Designing a minibinder against a cupin domain

The surface that this binder covers, on a cupin domain from Propionibacteriales, is made mostly of loops. It offers aromatic and aliphatic side chains, with acidic and basic ones nearby.

Target sequence: MSEPVRVIREVELVASDPTSGMLRKKAFELPILWAGKVETQPGAISGWHHHDRNETSLYVVSGILRLEFDGGDGYLDAVAGDFIHVPAFTIHRESNPGDEPSVAVIAGPAAASPPSTSRTFPADQGPRRRV

Starting binder, 94 residues: MARVDFSIEELLSLENFRRFYEAYRENDLPFTPEDKRYVEEVMRYQLKRTEGRNRARVEFLRELLENLRETEDNDGIAGILKDFLVILREEEAQ

Structure prediction before any mutation:
């Protein structure tokens, strides 16, 4: 708790968890808190996943982020200015149904081990081309 | 299963599956190919029970089953089983 206040510059963000169509970058990962940024390309969709006992917050900076989740019918869309809360153990996935990149800040408590990495499958489960 | 004597139906509960998982992890035991086949069978029964009721759980469980078939390392298998515990937890919480 005696560490100095820091500003993490955007150029200092560290790429993590590479997934086709989703650029994830960490700002910091501390024993009890982590934060980062995710840019989701149009049409990209994550795999289904959860964050174990860790609750997650997101804030949408720009674009649209779509959430599908256990216990919900259909989906919810978040746009710039919106916050998203993902409860512990909630199976969910995110996607970008829009035509522009979706940019969101993510923050949450950190587990003693790295957060469970979902398998994010690239793309194209979207019907736009469901071919 | 020599180490944990549960039927498939018994392992479809959170309590019993957790005991099975913990018996391996807490004792640093590897998941054998036979353990993998058995767990796959349990997960397929859960899939059958969930189909038609919960799209998110069905799709997640299908992904877990595919990953289980492709994963051979012990830590990878353990991660998949831990994710399956979440499905069982949510099923019992209703």

The binder starts with helices 4 and 5 against the target's Trp48, His50, Phe89 and Ile91, and with charged side chains near its Asp52, Glu68, Asp70 and Arg93. Each candidate is made from, and compared with, the best design so far, called the template. All structures and effects on binding are computed predictions, not measurements.

Q: What does V86A do in helix 5?

A: The predicted effect is strongly negative. Binder Val86 rests against target His50 and Phe89, and alanine probably leaves too little side chain to fill that space. The candidate cannot be placed reliably on the target.

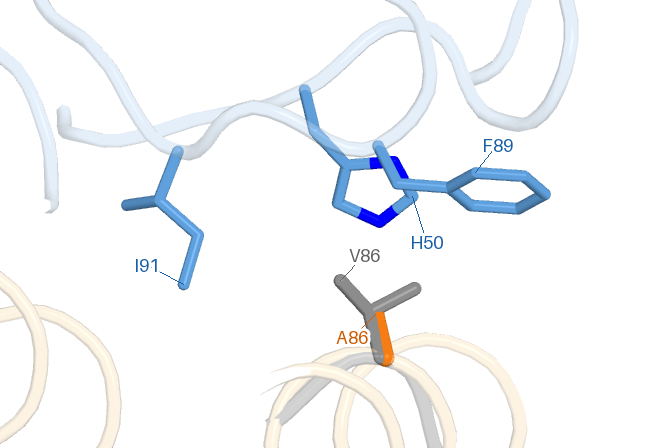
V86A near target His50, Phe89 and Ile91, overlaid on the template, with the old side chain gray, the new one orange and target residues blue. Only one of the repeated predictions is pictured each time, with dashes for its possible hydrogen bonds; some don't hold up in repeat predictions, and the text doesn't count them.

Q: What if V86A comes with two helix 2 substitutions, as E22L/R25Y/V86A?

A: The predicted effect is negative. Binder Glu22 and Arg25 have no lasting contact with the target, while the valine is again removed. No dependable binding position emerges to explain why the setback is milder this time.

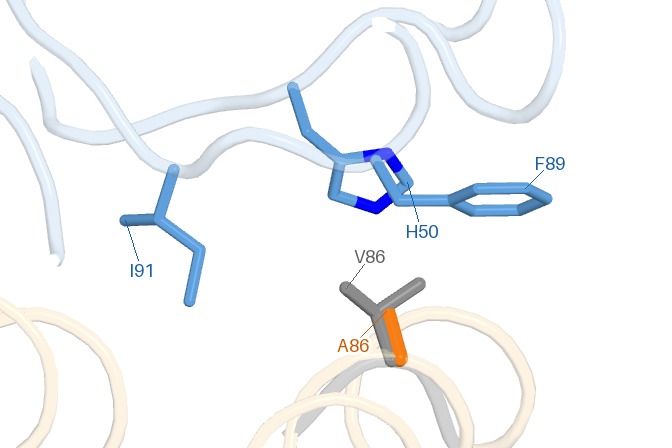
V86A overlaid on the template, beside target His50, Phe89 and Ile91.

Q: How does E90A, near the end of helix 5, fare?

A: Its predicted effect is positive. Binder Glu90 sits close to target Asp70, pairing two negative charges. Alanine only grazes Asp70 and probably relieves the repulsion. The binder shifts, and this candidate becomes the template.

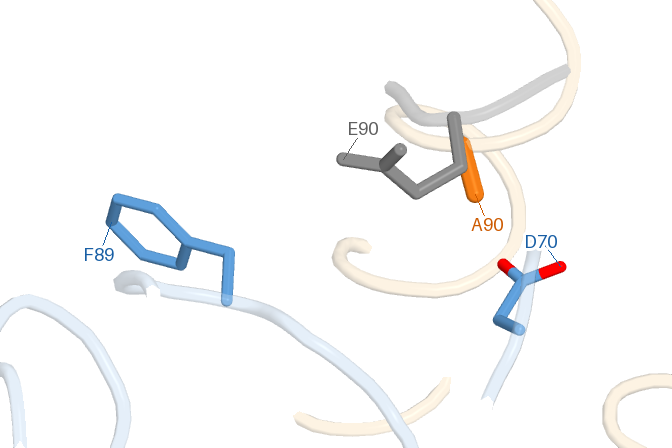
E90A with target Asp70 and Phe89.

Q: What follows from E63D/K82E/A90V, across helices 4 and 5?

A: The effect is predicted to be positive. In the shifted template, binder Glu63 forms a salt bridge with target Arg119, whereas Asp63 lightly meets Trp48, Arg128 and Arg130. Binder position 82 trades a faint contact with target Pro115 for faint ones with Thr117 and Ser118, and Val90 brushes target Asp70, Phe89 and Ile91. The binder moves, and its Val86 leaves target Ile91. These contacts do not readily explain the gain, but all three substitutions enter the template.

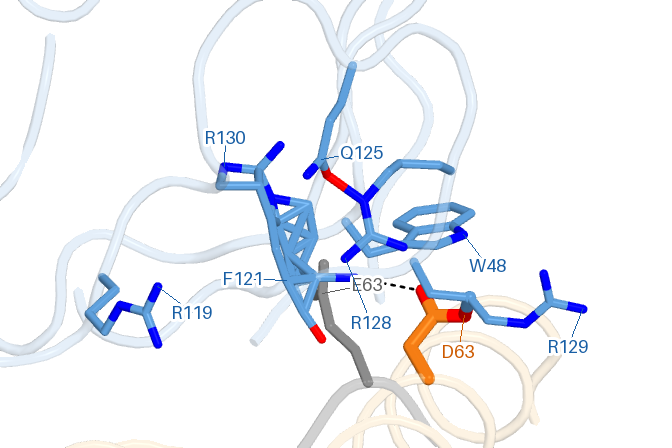
E63D with target Trp48, Arg119, Arg128 and Arg130.

Q: What does R55K/E59R/E82G do?

A: It has a large negative predicted effect. Binder Arg55, in helix 4, forms a salt bridge with target Glu68, which lysine does not keep. Binder Glu59 hydrogen-bonds to target Trp48 and pairs with Arg93. Arg59 still lies against the tryptophan but brings positive charge near target Arg93 and Arg129. Gly82 loses contact, and the binder shifts. Poorer charge matching is a likely cause.

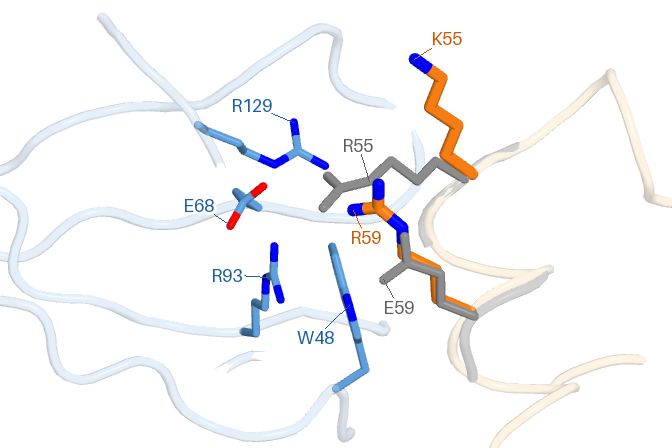
E59R and R55K near target Trp48, Glu68, Arg93 and Arg129, with the template overlaid on the candidate.

Q: What about two tyrosines, N67Y/D83Y?

A: The predicted effect is strongly negative. Binder position 67, in helix 4, exchanges packing with target Val131 for a glancing contact with Gln125. In helix 5, Asp83 hydrogen-bonds to target His50, whereas Tyr83 lies against His50 and Phe121 and bonds to the Arg119 backbone. The binder shifts, and its Phe60 and Leu64 also reach Phe121. The added packing apparently cannot make up for what is lost.

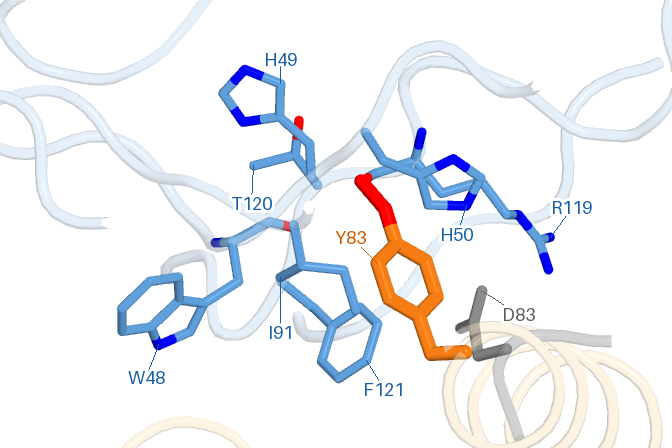
D83Y with target His50, Arg119 and Phe121.

Q: How does F60A, in helix 4, turn out?

A: The prediction is a large negative effect. The ring of binder Phe60 spans target Trp48, His50 and Ile91, while alanine reaches only Trp48. The binder moves, and its Arg57 loses its packing against target Asp70. The ring probably anchors the helix by burying nonpolar surface.

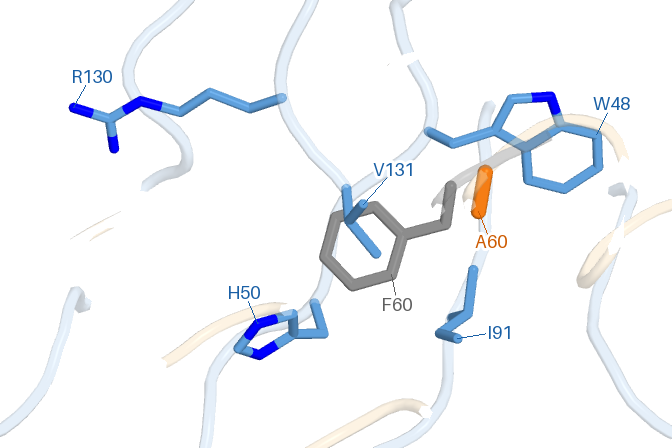
F60A with target Trp48, His50 and Ile91.

Q: What comes of R55L/A56G, at the start of helix 4?

A: Its predicted effect is sharply negative, and no reliable arrangement is found. Leucine cannot replace the salt bridge to target Glu68. Glycine removes the methyl group that binder Ala56 sets against target Trp48 and Asp70, and may also loosen the helix.

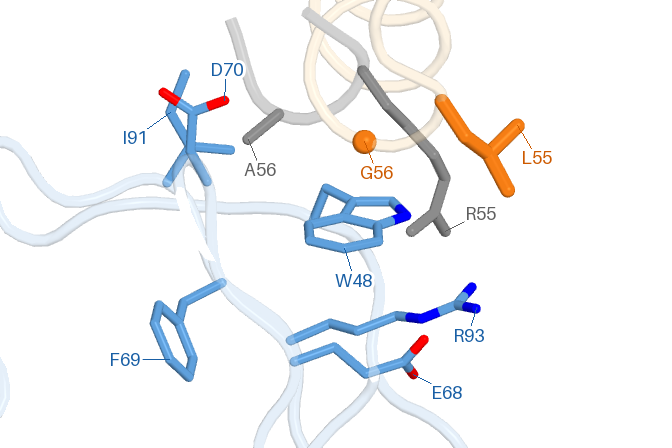
A56G and R55L with target Trp48, Glu68, Asp70 and Arg93.

Q: What does the charge reversal D83R do?

A: The predicted effect is strongly negative. Binder Asp83 can accept a hydrogen bond from target His50, and a long, positive donor probably suits that site poorly. The candidate's placement is too uncertain to describe new contacts.

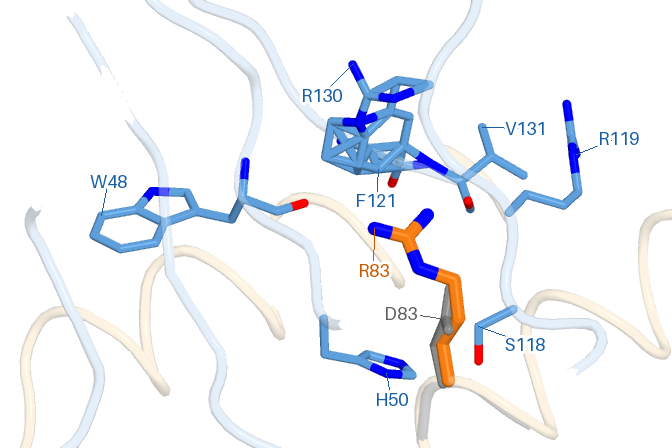
D83R overlaid on the template, near target His50, Arg119 and Arg130.

Q: How do the conservative substitutions A56S/L64I/D83E fare?

A: Together they have a large negative predicted effect, leaving the binder without a clear position. Serine adds polarity beside target Trp48 and Asp70, isoleucine replaces a leucine that skims target Arg130, and glutamate lengthens the partner of target His50. Any of these might disturb the fit.

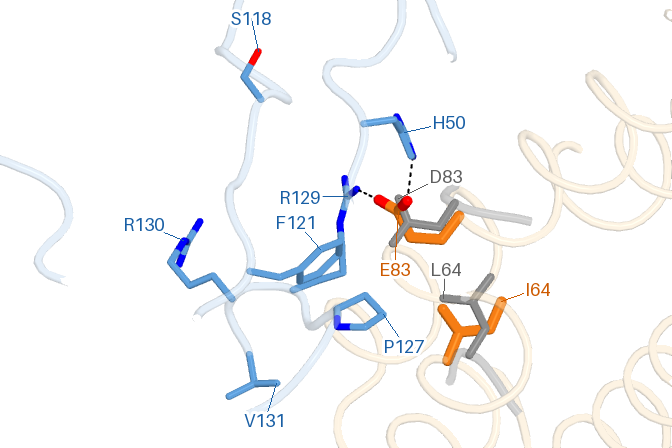
D83E and L64I with target His50, Phe121 and Arg130.

Q: What happens with R55M alone?

A: The predicted effect is negative. Methionine takes positive charge away from target Arg93 but gives up the salt bridge to Glu68. As the binder shifts, its Asn67 meets target Pro127 and bonds to its backbone, and binder Glu70 pairs with target Arg130. These gains seem not to cover the loss.

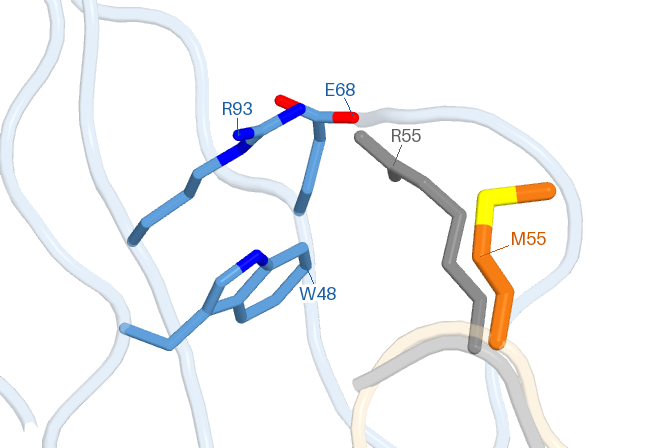
R55M with target Trp48, Glu68 and Arg93.

Q: What does D63P do within helix 4?

A: A strongly negative effect is predicted. The light contacts of binder Asp63 with target Trp48, Arg128 and Arg130 disappear, and the binder moves so that its Phe60 meets target His49. Proline lacks the backbone hydrogen that a helix uses for bonding, so distortion is a plausible cause.

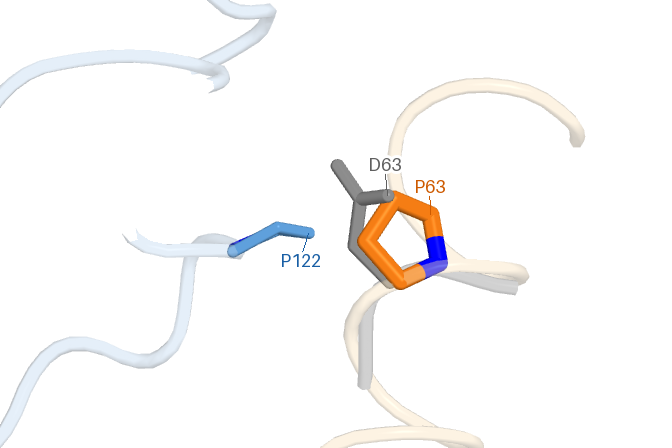
D63P near target Pro122, with the template overlaid on the candidate.

Q: How does a polar, neutral side chain fare, in R55Q?

A: The predicted effect is negative. Glutamine holds no contact where binder Arg55 pairs with target Glu68. Lysine and methionine also lose that link, suggesting that it needs arginine's reach and shape as well as its charge.

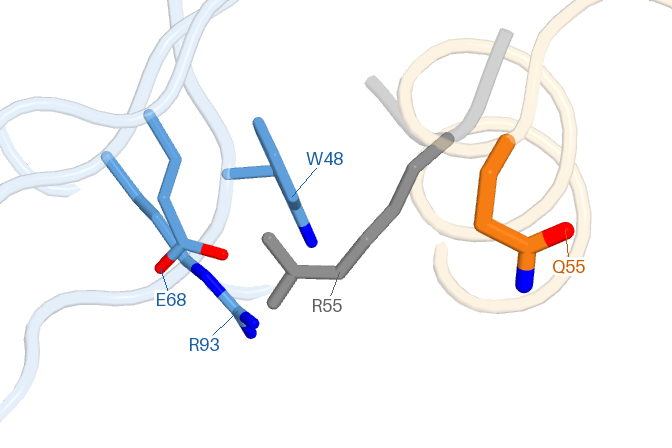
R55Q with target Trp48, Glu68 and Arg93.

Q: What is the result of D63N/I80N/E82I?

A: The effect is predicted to be strongly negative. The binder shifts, its Asn63 settles against target Phe121, and Ile82 loses the faint contacts with target Thr117 and Ser118. Asn80 gains a hydrogen bond to target Arg119. Binder Ile80 has no regular target partner and may support the fold, but the contacts alone do not explain the drop.

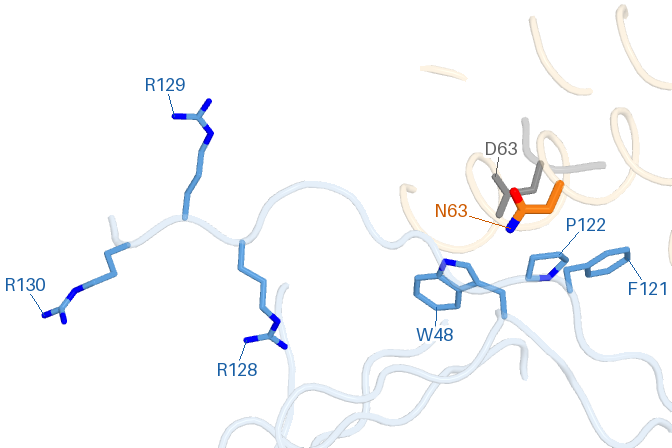
D63N with target Trp48, Phe121, Arg128 and Arg130.

Q: What about F60S/E82T?

A: The predicted effect is large and negative, with no trustworthy placement. Serine removes the ring that covers target Trp48, His50 and Ile91, which fits the F60A result. Losing the charge at binder position 82 may also contribute.

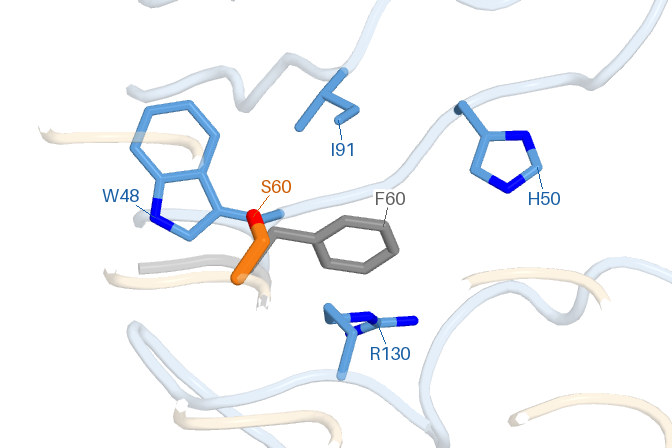
F60S overlaid on the template, near target Trp48, His50 and Ile91.

Q: What does N54G/A78L do?

A: Its predicted effect is positive. In the loop before helix 4, binder Asn54 hydrogen-bonds to target Asp70, which glycine only brushes. Position 78, in helix 5, has no regular target contact before or after. The binder shifts, and its Glu82 now lies against target Arg129 in a salt bridge. A freer loop or altered internal packing might allow this, though neither substitution is tested alone. Both join the template.

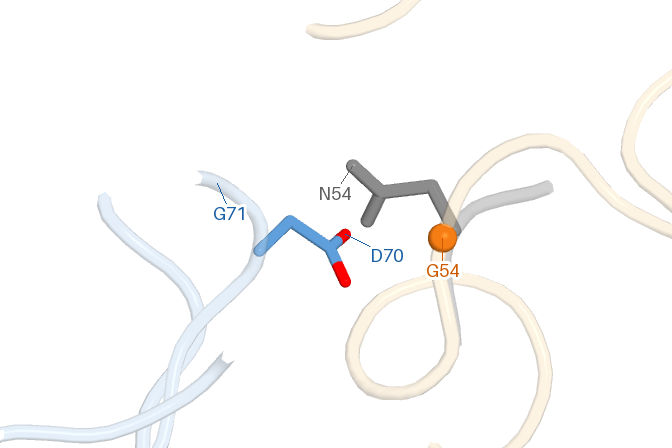
N54G with target Asp70 and Gly71.

Q: How does L64R, in helix 4, fare?

A: The predicted effect is strongly negative, and the binding position becomes uncertain. Binder Leu64 has no persistent target contact in this template, so lost contacts offer no explanation. Arginine may disrupt the binder's own packing.

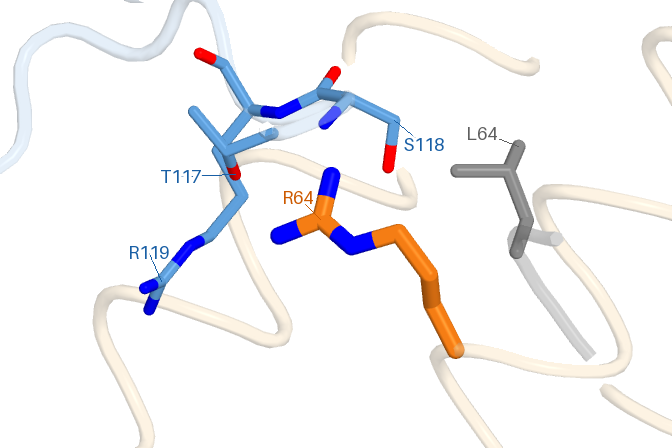
L64R overlaid on the template, near target Thr117, Ser118 and Arg119.

Q: What follows from G54K/R89V?

A: A large negative effect is predicted. Lysine, like glycine, only grazes target Asp70. Binder Arg89, in helix 5, lies along target Phe89, which the shorter valine does not reach. The binder shifts, separating its Val86 from target Phe89 and its Glu82 from target Arg129. Either substitution could set off these losses.

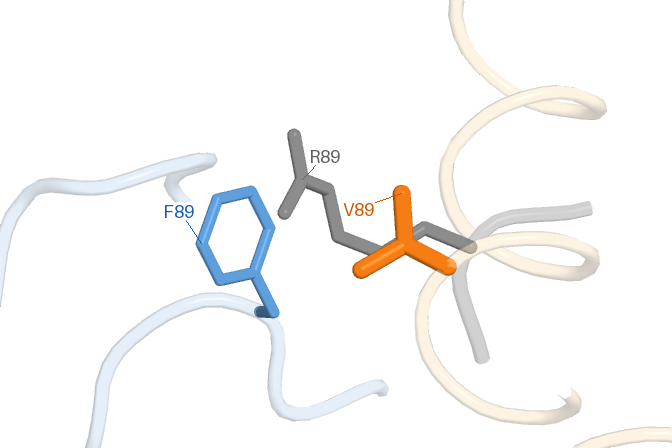
R89V with target Phe89.

The best design carries N54G/E63D/A78L/K82E/E90V. Its interface is modelled with confidence, and its predicted binding is far better than that of the starting binder.

Final sequence: MARVDFSIEELLSLENFRRFYEAYRENDLPFTPEDKRYVEEVMRYQLKRTEGRGRARVEFLRDLLENLRETEDNDGILGILEDFLVILRVEEAQ

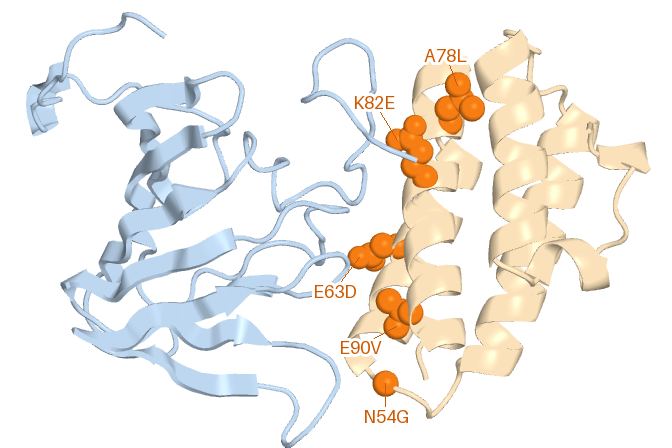
The final complex, with the target pale blue, the binder pale orange and side chains that differ from the start as orange spheres.

The predictions favor a binder that covers target Trp48, His50, Phe89 and Ile91 with a large aromatic ring at position 60 and valine at 86. Alanine at 56 and a long arginine at 89 extend that packing, although neither is tested alone. Around them, the favored polar pairs are binder Arg55 with target Glu68 and binder Asp83 with target His50. The final model also joins binder Arg57, Glu59 and Glu82 to target Asp70, Trp48 and Arg129 respectively, with backbone hydrogen bonds linking the start of helix 4 to Asp70.

The predictions prefer a neutral side chain to glutamate at binder position 90, beside target Asp70. They argue against shrinking binder positions 60 or 86, replacing Arg55 or Asp83, and placing proline at 63 or arginine at 64.